Designing a minibinder against the C1q domain of human complement C1q tumor necrosis factor-related protein 2

Target sequence: SGHTKSAFSVAVTKSYPRERLPIKFDKILMNEGGHYNASSGKFVCGVPGIYYFTYDITLANKHLAIGLVHNGQYRIRTFDANTGNHDVASGSTILALKQGDEVWLQIFYSEQNGLFYDPYWTDSLFTGFLIYADQDD

Starting binder sequence: ERKMEISEVVSIEKIPGSKDGLYRVAVISKLVLSEDGEVMIGNFKGIKDVKKEDVEKVLKEALDKIKDLENDVIKEFDEYQKEKKEKQ

Computed backbone of the complex, before any changes:
């Protein structure tokens, strides 16, 4: 029985993030194990194992081109061409992670950064948790 | 061996009660690529309310964009798999 906790759920309170940089989810709802780094916007794996990741992003006024990135490699790309109305775009996947692996969300096309924050509306969320850890030898 | 699954759905509906007689054009695409235990996913959606005379134009633009996005994912997955195999 070692460090088996790893779960986070974070929200972002700033609209229209810059392209090709980790989106910094600044509102911590849960960060068991302390593996989500709000300063960098990255989840950094501290417990090797199999993880579930999901995101639900509120967008408005602009297109949204957002992706889930694992060690610099896009694992999900989500595009939503929705101008003028609020919408929610989502993606989810399972990843096998090694110690130190990084996972984050970022915009992958310039100007298609329609993530929208309204303090009285639905939050944009990024969530991940450990399904089960790798066994020790 | 690479497996690829693509699902594309198009919906064009007249919006009941719309003041200007708008039509909702919706295009949805999901792409799943897998090989050797690795998976890459593309989720693409476009929904726009337009006047009747703009429906054909908006649909064509959306389909072209989605094809570009699908091709980008396919290329990125193939490059990823090639680099992974070269490191093995």
């Amino acid at each position: 029985s070692g460090h088996t906790k790893s779960a986070f759920s974070v929200a972002v309170t700033k609209s229209y993030p810059r392209e090709r940089l980790p989106i910094k989810f600044d509102k911590i709802l849960m960060n068991e194990g302390g593996h989500y780094n709000a300063s960098s916007g990255k989840f950094v794996c501290g417990v090797p194992g199999i993880y579930y990741f999901t995101y639900d992003i509120t967008l408005a006024n602009k297109h949204l081109a957002i992706g889930l990135v694992h060690n610099g490699q896009y694992r999900i790309r989500t595009f939503d061409a929705n101008t003028g109305n609020h919408d929610v775009a989502s993606g989810s996947t399972i990843l096998a992670l090694k110690q130190g692996d990084e996972v984050w969300l970022q915009i992958f096309y310039s100007e298609q950064n329609g993530l929208f924050y309204d303090p009285y509306w639905t939050d944009s969320l990024f969530t991940g948790f450990l399904i089960y850890a790798d066994q020790d030898d | 061996e690479r497996k690829m699954e693509i699902s594309e759905v198009v919906s064009i509906e007249k919006i009941p009660g719309s003041k200007d007689g708008l039509y909702r054009v919706a295009v949805i695409s999901k792409l799943v690529l897998s090989e050797d235990g690795e998976v890459m996913i593309g989720n693409f959606k476009g929904i726009k309310d337009v006047k009747k005379e703009d429906v054909e134009k908006v649909l064509k633009e959306a389909l072209d964009k989605i094809k570009d996005l699908e091709n980008d994912v396919i290329k990125e997955f193939d490059e990823y798999q090639k680099e992974k195999k070269e490191k093995q």

Every structure and outcome described here comes from computation rather than from measurement.

1. Q: What do the binder mutations Phe44Arg and Leu69Asn do to the starting design? A: The modelled interface deteriorates, and the starting design remains the incumbent. Phe44, on the binder's third strand, lies against target Arg77 and Phe79, while Leu69, on its helix, also meets Phe79. The variant cannot be placed reliably, perhaps because polar side chains cover that aromatic ring poorly.

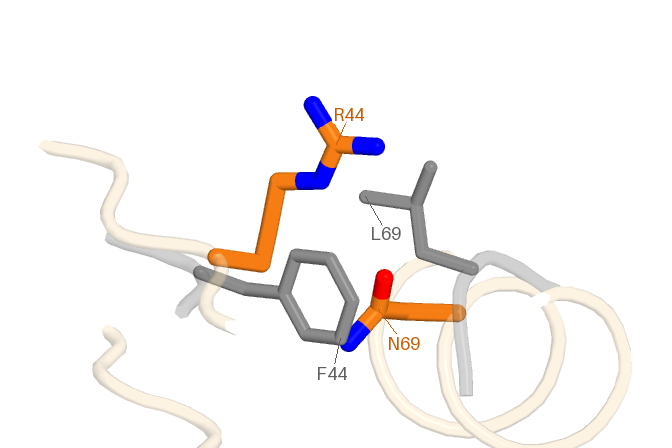
Leu69Asn and Phe44Arg, with the old binder laid onto the new pose, old side chains gray and new ones orange; target residues, otherwise blue, are too distant to appear. Only one of the repeated predictions is pictured each time, with dashes for its possible hydrogen bonds; the text goes by what most predictions agree on, which may be fewer bonds.

2. Q: How does the binder fare with Asn43Arg, Leu69Asp and Tyr80Arg? A: The calculation disfavors this variant. In the incumbent, Asn43 pairs its backbone with target Arg77 and Phe79 and rests against Thr78, while binder Leu69 and Tyr80 touch target Phe79 and Gln73, respectively. With all three charged, no dependable arrangement emerges, and their effects cannot be separated.

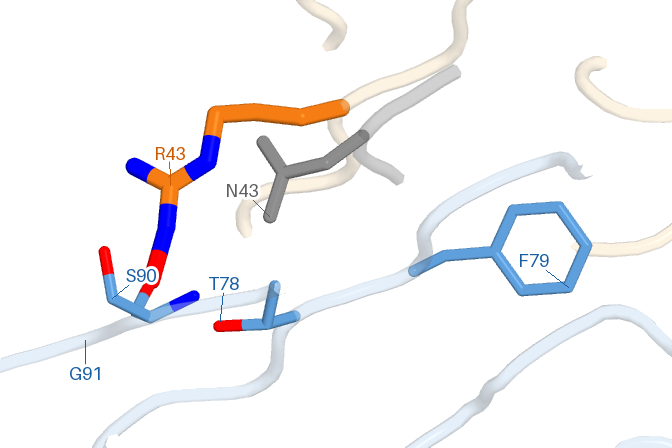
Asn43Arg near target Thr78, Phe79, Ser90 and Gly91, with the old binder overlaid on the new pose.

3. Q: What follows from Glu38Trp on the binder's third strand? A: The prediction is about the same, so Glu38 stays. Its salt bridge to target Arg75 gives way to tryptophan packing against the same residue. An aromatic ring can sit favorably against arginine, which may compensate for the lost charge pair.

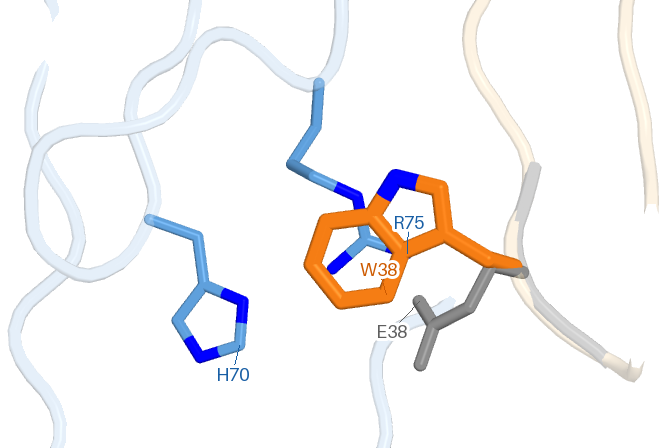
Glu38Trp beside target His70 and Arg75.

4. Q: What happens with Glu1Met, Leu31Val and Leu33Val? A: The modelled interface is essentially unchanged, and the incumbent is kept. Binder position 1 lies in a loop, and positions 31 and 33 lie on the second strand. None makes a consistent target contact before or after mutation, which fits the outcome.

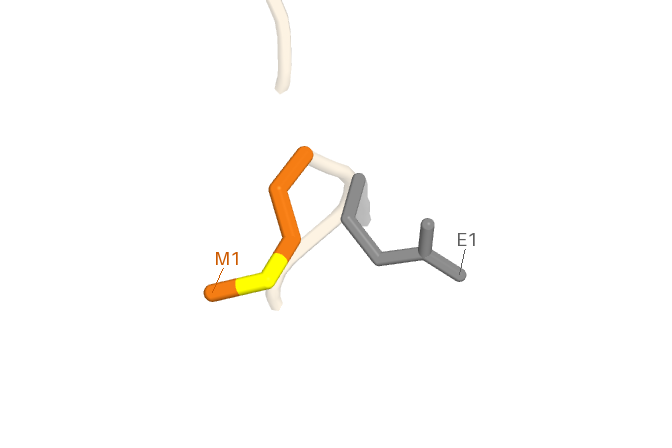
Glu1Met, with no target residue near enough to draw.

5. Q: How do Glu38Gln and Ile41Met compare with the incumbent? A: The modelled interface probably deteriorates, and neither is adopted. Binder Ile41 pairs its backbone with target Arg75 and Arg77 and leans on Ile76. Flexible methionine may support that pairing less well, while glutamine cannot keep the salt bridge to target Arg75. The variant's placement is too uncertain to check either idea.

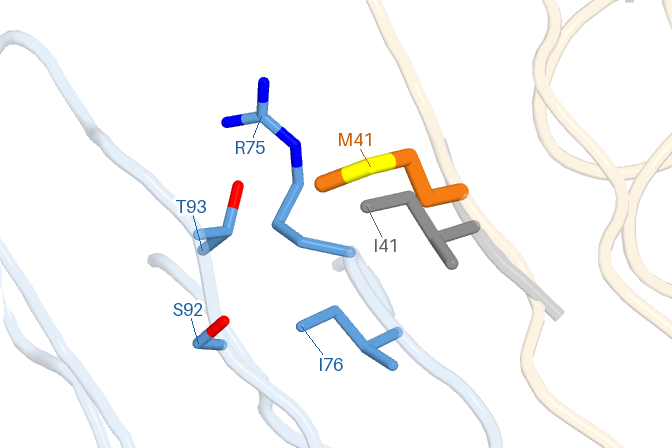
Ile41Met among target Arg75, Ile76, Ser92 and Thr93.

6. Q: What is the effect of Gly46Leu on the binder's third strand? A: The modelled interface improves greatly, making this variant the incumbent. Glycine only grazes target Ala81, whereas leucine packs against it. This mutation alone accounts for the gain, plausibly by burying nonpolar surface and by making the strand less flexible.

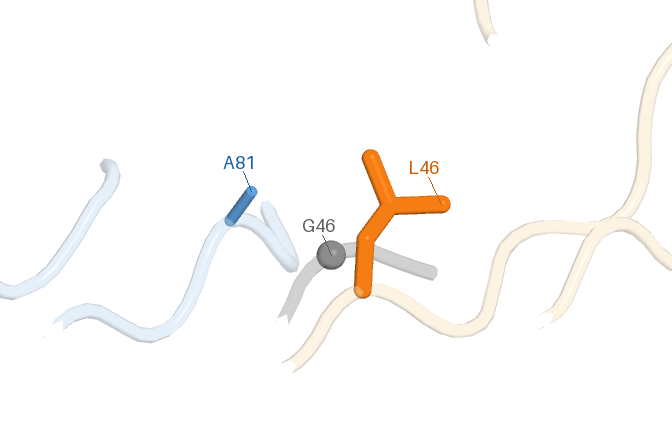
Gly46Leu next to target Ala81.

7. Q: With Leu46 in place, what do Val39Tyr and Leu69Asp bring? A: The pair is strongly disfavored by the calculation and is dropped. Binder Val39 scarcely reaches target Arg75, whereas Tyr39 hydrogen-bonds to Arg75, Thr93 and the Ile94 backbone. On the helix, Asp69 trades leucine's packing against target Arg77 and Phe108 for a hydrogen bond to Tyr109. Lost nonpolar cover may outweigh the new bonds, though binder Glu38 also loses its salt bridge.

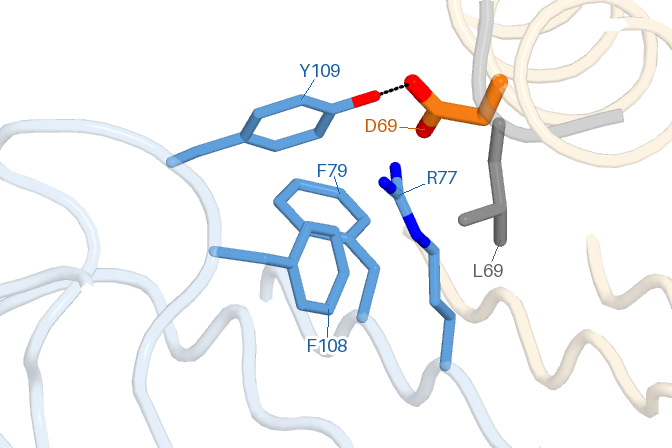
Leu69Asp with target Arg77, Phe79, Phe108 and Tyr109.

8. Q: Where do Val9Tyr, Val55Ile and Gln88Leu leave the design? A: It comes out about level with the incumbent, which stays. These binder positions, on the first strand, the helix and the terminal loop, have no lasting contact with the target in either form. Binder Ile47 and Lys48 newly reach target Thr83, without evident benefit.

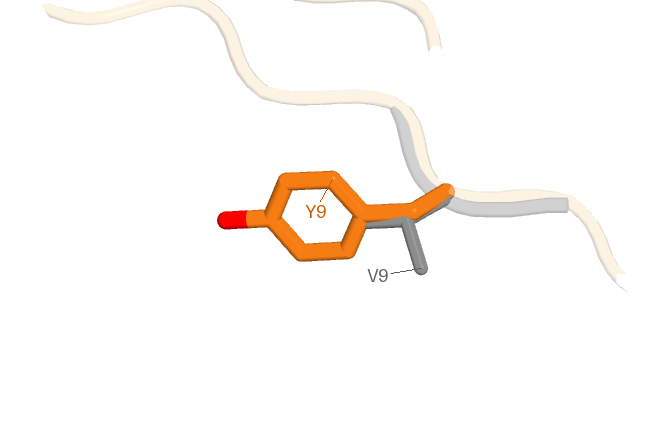
Val9Tyr, with no target residue within drawing distance.

9. Q: How does the calculation respond to Phe44Met with Tyr80His? A: It strongly disfavors the variant. Binder Phe44 covers target Phe79 and Ala81, but methionine only brushes Phe79. Binder His80 keeps tyrosine's contact with target Gln73 and adds a hydrogen bond to it. The missing ring at position 44 therefore seems the likelier cause, although this variant does not isolate it.

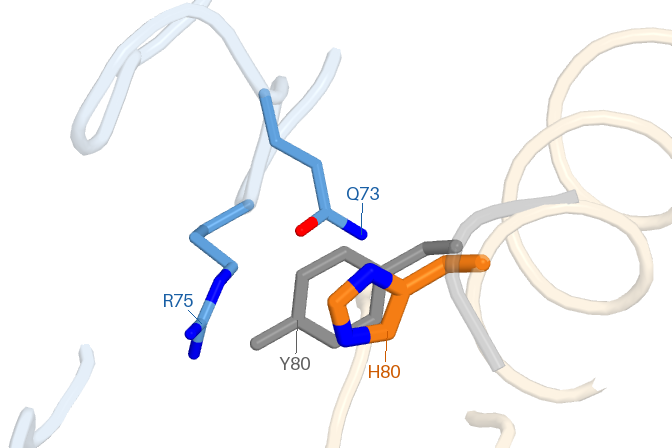
Tyr80His beside target Gln73 and Arg75.

10. Q: What comes of combining Glu1Met, Val39Ile and Met40Phe? A: The modelled interface improves, and all three are carried forward. Binder Ile39 forms a backbone hydrogen bond to target Arg75, which valine hardly touches. Binder Phe40 lies against target Tyr74 and Arg75, where methionine meets Gln73 and Arg75. A flat ring may suit these aromatic and cationic neighbors. Binder Met1 has no regular contact, so the strand mutations are the likelier contributors.

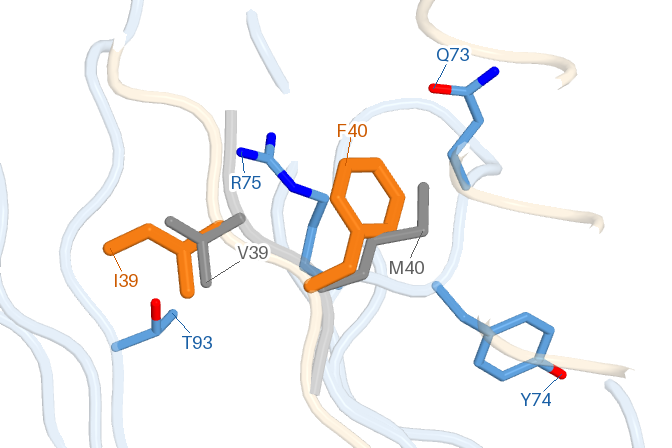
Met40Phe and Val39Ile with target Gln73, Tyr74, Arg75 and Thr93.

11. Q: What do Lys45His, Glu76Trp and Tyr80Gln do together? A: The modelled interface deteriorates sharply. In the incumbent, Lys45 forms salt bridges with target Asp80 and Asp87, binder Glu76 pairs with target Arg77, and binder Tyr80 rests on target Gln73. The variant has no trustworthy docked position. Removing complementary charges from both strand and helix is a plausible reason, as is tryptophan's bulk.

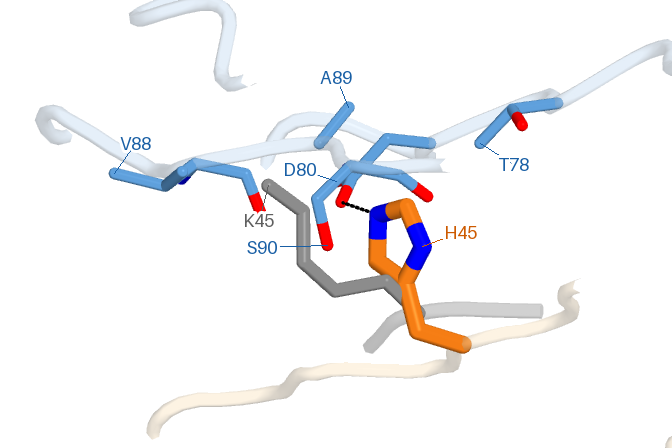
Lys45His near target Thr78, Asp80, Val88, Ala89 and Ser90, with the old binder superimposed on the new pose.

12. Q: How does the design fare with Ile39Glu and Lys65Tyr? A: It is favored by the calculation and becomes the incumbent. Binder Glu39 keeps the backbone hydrogen bond to target Arg75. On the helix, Tyr65 meets target Phe79, as lysine does, and adds a hydrogen bond to Gln112. Binder Ile47 also gains backbone pairing with target Ala81. An uncharged ring may suit Phe79 better than lysine, but either mutation could contribute.

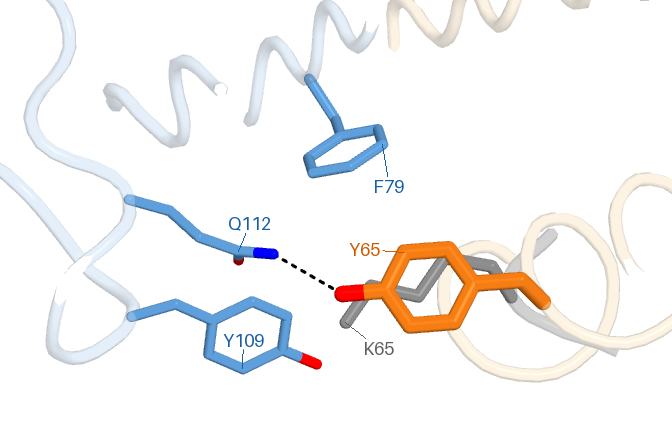
Lys65Tyr facing target Phe79, Tyr109 and Gln112.

13. Q: What results from Ile41Leu with Tyr80His? A: The calculation shows no real preference, so the incumbent stands. Binder Leu41 preserves the backbone pairing with target Arg75 and Arg77 and the contact with Ile76. At binder position 80, a hydrogen bond to target Gln73 replaces packing. Histidine's acceptability here strengthens the suspicion that Phe44Met drives the loss in variant 9.

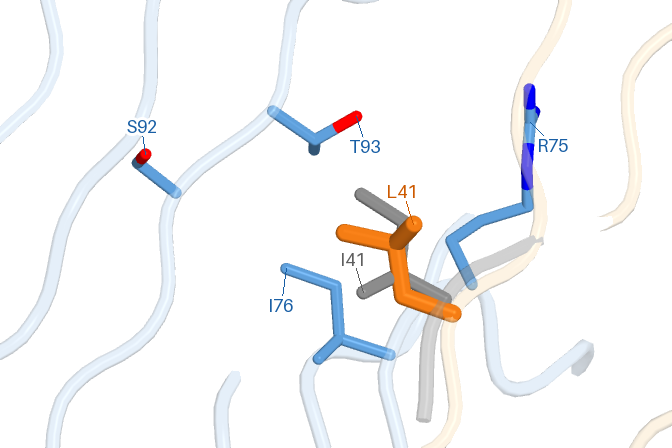
Ile41Leu among target Arg75, Ile76, Ser92 and Thr93.

14. Q: What happens when Tyr65Phe removes a hydroxyl from the binder's helix? A: The modelled interface holds about steady, and Tyr65 is retained. Phenylalanine gives up the hydrogen bond to target Gln112 but still contacts Phe79 and now touches Tyr109. That bond appears dispensable, at least when nonpolar packing takes its place.

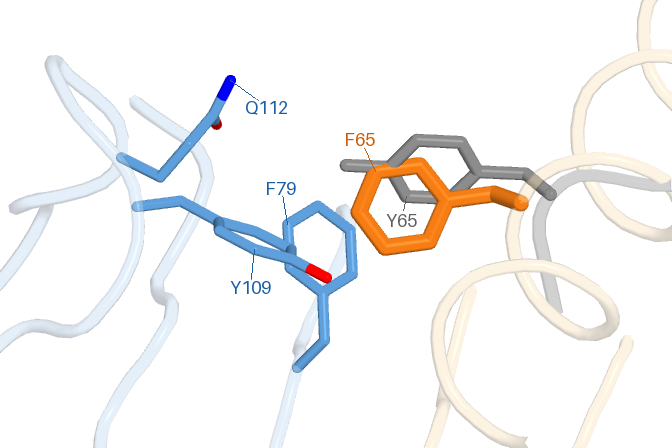
Tyr65Phe with target Phe79, Tyr109 and Gln112.

15. Q: How do Phe40Ile, Ile41Trp and Asp72Tyr affect the prediction? A: The modelled interface deteriorates greatly. In the incumbent, Phe40 touches target Gln73 and Arg75, binder Ile41 sits against target Ile76, and binder Asp72 hydrogen-bonds to target Tyr109. Larger rings at 41 and 72 might crowd the interface, but without a credible model of the complex, the cause remains open.

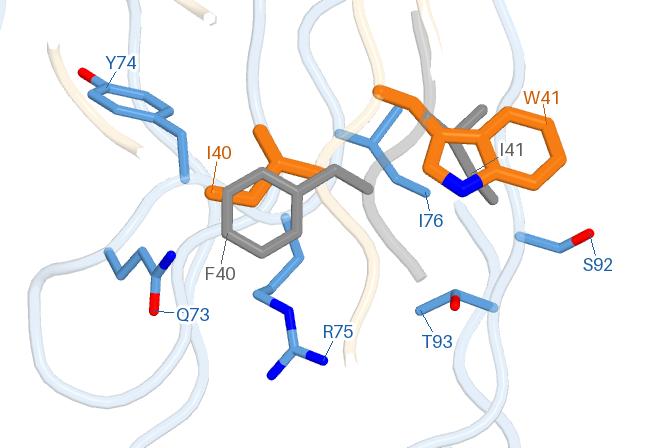
Ile41Trp and Phe40Ile near target Gln73, Tyr74, Arg75, Ile76, Ser92 and Thr93.

16. Q: What does Asp72Phe do on its own? A: This helix mutation is heavily disfavored by the calculation. Phenylalanine cannot reproduce aspartate's hydrogen bond to target Tyr109, and the binder no longer settles into a reliable position. The site seems to need a small polar or acidic side chain, so Asp72Tyr may also have contributed to the loss in variant 15.

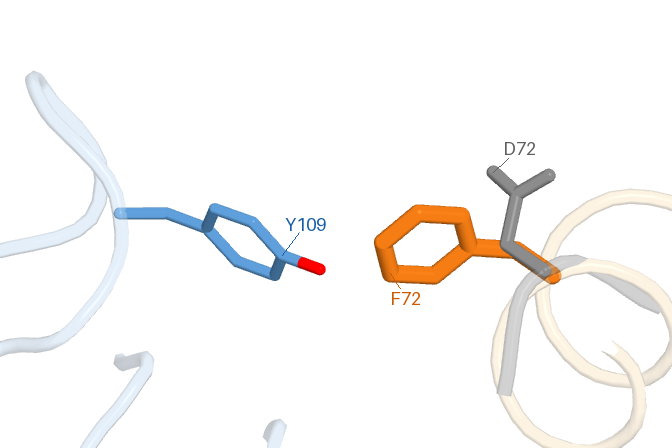
Asp72Phe beside target Tyr109, with the old binder laid over the new pose.

17. Q: What is the outcome of Met4Ile, Leu46Glu and Val55Ile? A: The modelled interface deteriorates severely. Binder positions 4 and 55 make no sustained target contact in the incumbent, whereas Leu46 rests on target Ala81. A carboxylate would be a poor partner for alanine's methyl group, making Leu46Glu the main suspect. The variant's placement is uncertain, however, and effects on the binder's fold cannot be excluded.

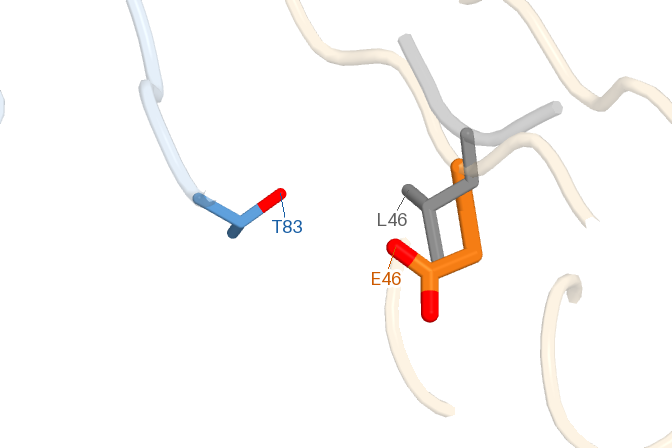
Leu46Glu near target Thr83, with the old binder overlaid on the new pose.

18. Q: How does a variant carrying Glu39Leu, Phe40Met and Lys82Arg compare? A: The calculation disfavors it by a wide margin. Binder Leu39 keeps the backbone bond to target Arg75, and binder position 82, on the helix, remains without a stable contact. Met40 touches target Arg75 but loses Gln73, while binder Ile47 loses its contacts with target Ala81 and Asn82. Together with variant 10, this suggests that the ring at 40 matters, though neither variant isolates it.

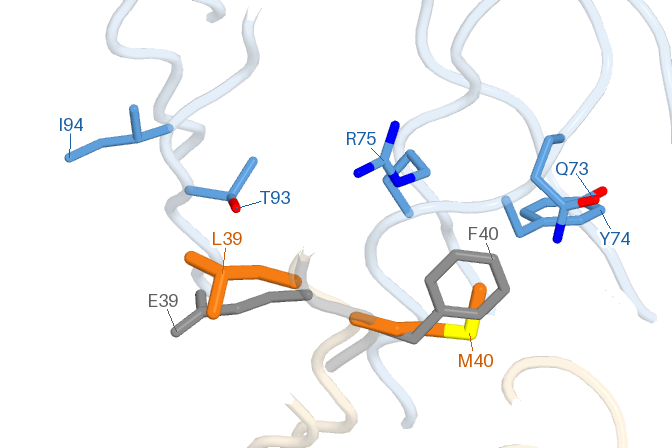
Phe40Met and Glu39Leu with target Gln73, Tyr74, Arg75, Thr93 and Ile94.

19. Q: What follows from Glu39Pro, Ile47Val and Tyr65Ile? A: The result is roughly unchanged, and none is adopted. Binder Pro39 keeps the backbone bond to target Arg75, presumably through its carbonyl. Binder Ile65 still meets target Phe79 without bonding to Gln112, suggesting that a ring is optional there. Binder Val47 loses isoleucine's contacts with target Ala81 and Asn82 at no apparent net cost.

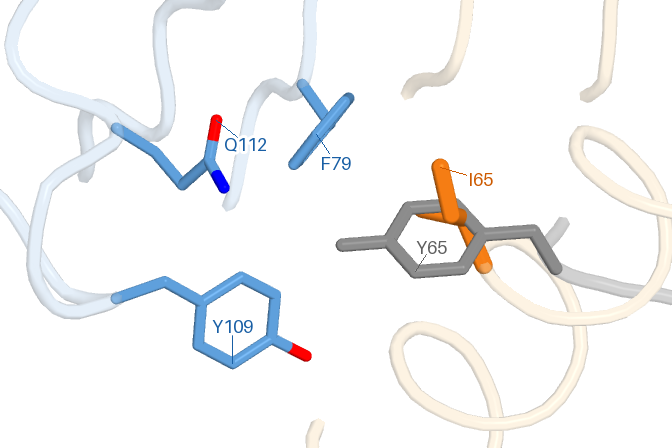
Tyr65Ile facing target Phe79, Tyr109 and Gln112.

The best design overall is variant 12, which differs from the start by Glu1Met, Val39Glu, Met40Phe, Gly46Leu and Lys65Tyr. The calculation strongly favors it over the starting design, and its interface is predicted with moderate confidence.

Final binder sequence: MRKMEISEVVSIEKIPGSKDGLYRVAVISKLVLSEDGEEFIGNFKLIKDVKKEDVEKVLKEALDYIKDLENDVIKEFDEYQKEKKEKQ

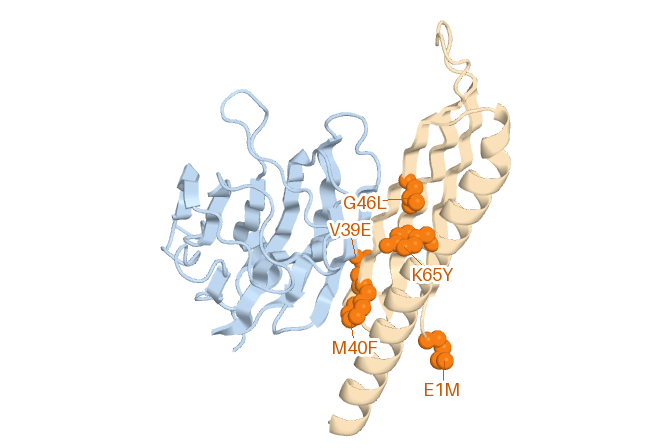
The whole final complex, with the target pale blue, the binder pale orange and side chains that differ from the start as orange spheres.

The predictions favor a binder whose third strand pairs with the backbone of target Arg75, Arg77, Phe79 and Ala81, chiefly through binder positions 41, 43 and 45. The clearest side-chain gain is leucine at binder position 46, against target Ala81. Combined mutations also point to phenylalanine at 40, beside target Arg75, and at 44, beside target Arg77 and Phe79. Isoleucine or leucine suits binder position 41, against target Ile76. From the helix, the favored cover for target Phe79 is leucine at 69 and an aromatic or aliphatic residue at 65.

Around this packing, the favored designs keep complementary polar groups: binder Lys45 with target Asp80 and Asp87, binder Glu76 with target Arg77, and binder Asp72 with target Tyr109. Binder positions 38, 39, 47 and 80 allow some variety, and mutations away from the interface show no benefit of their own.

The calculations argue most directly against phenylalanine at binder position 72. With less certainty, because other mutations accompany them, they also argue against removing the rings at 40 or 44, placing glutamate at 46 or a polar residue at 69, putting methionine or tryptophan at 41, and giving up the charges at 45 and 76.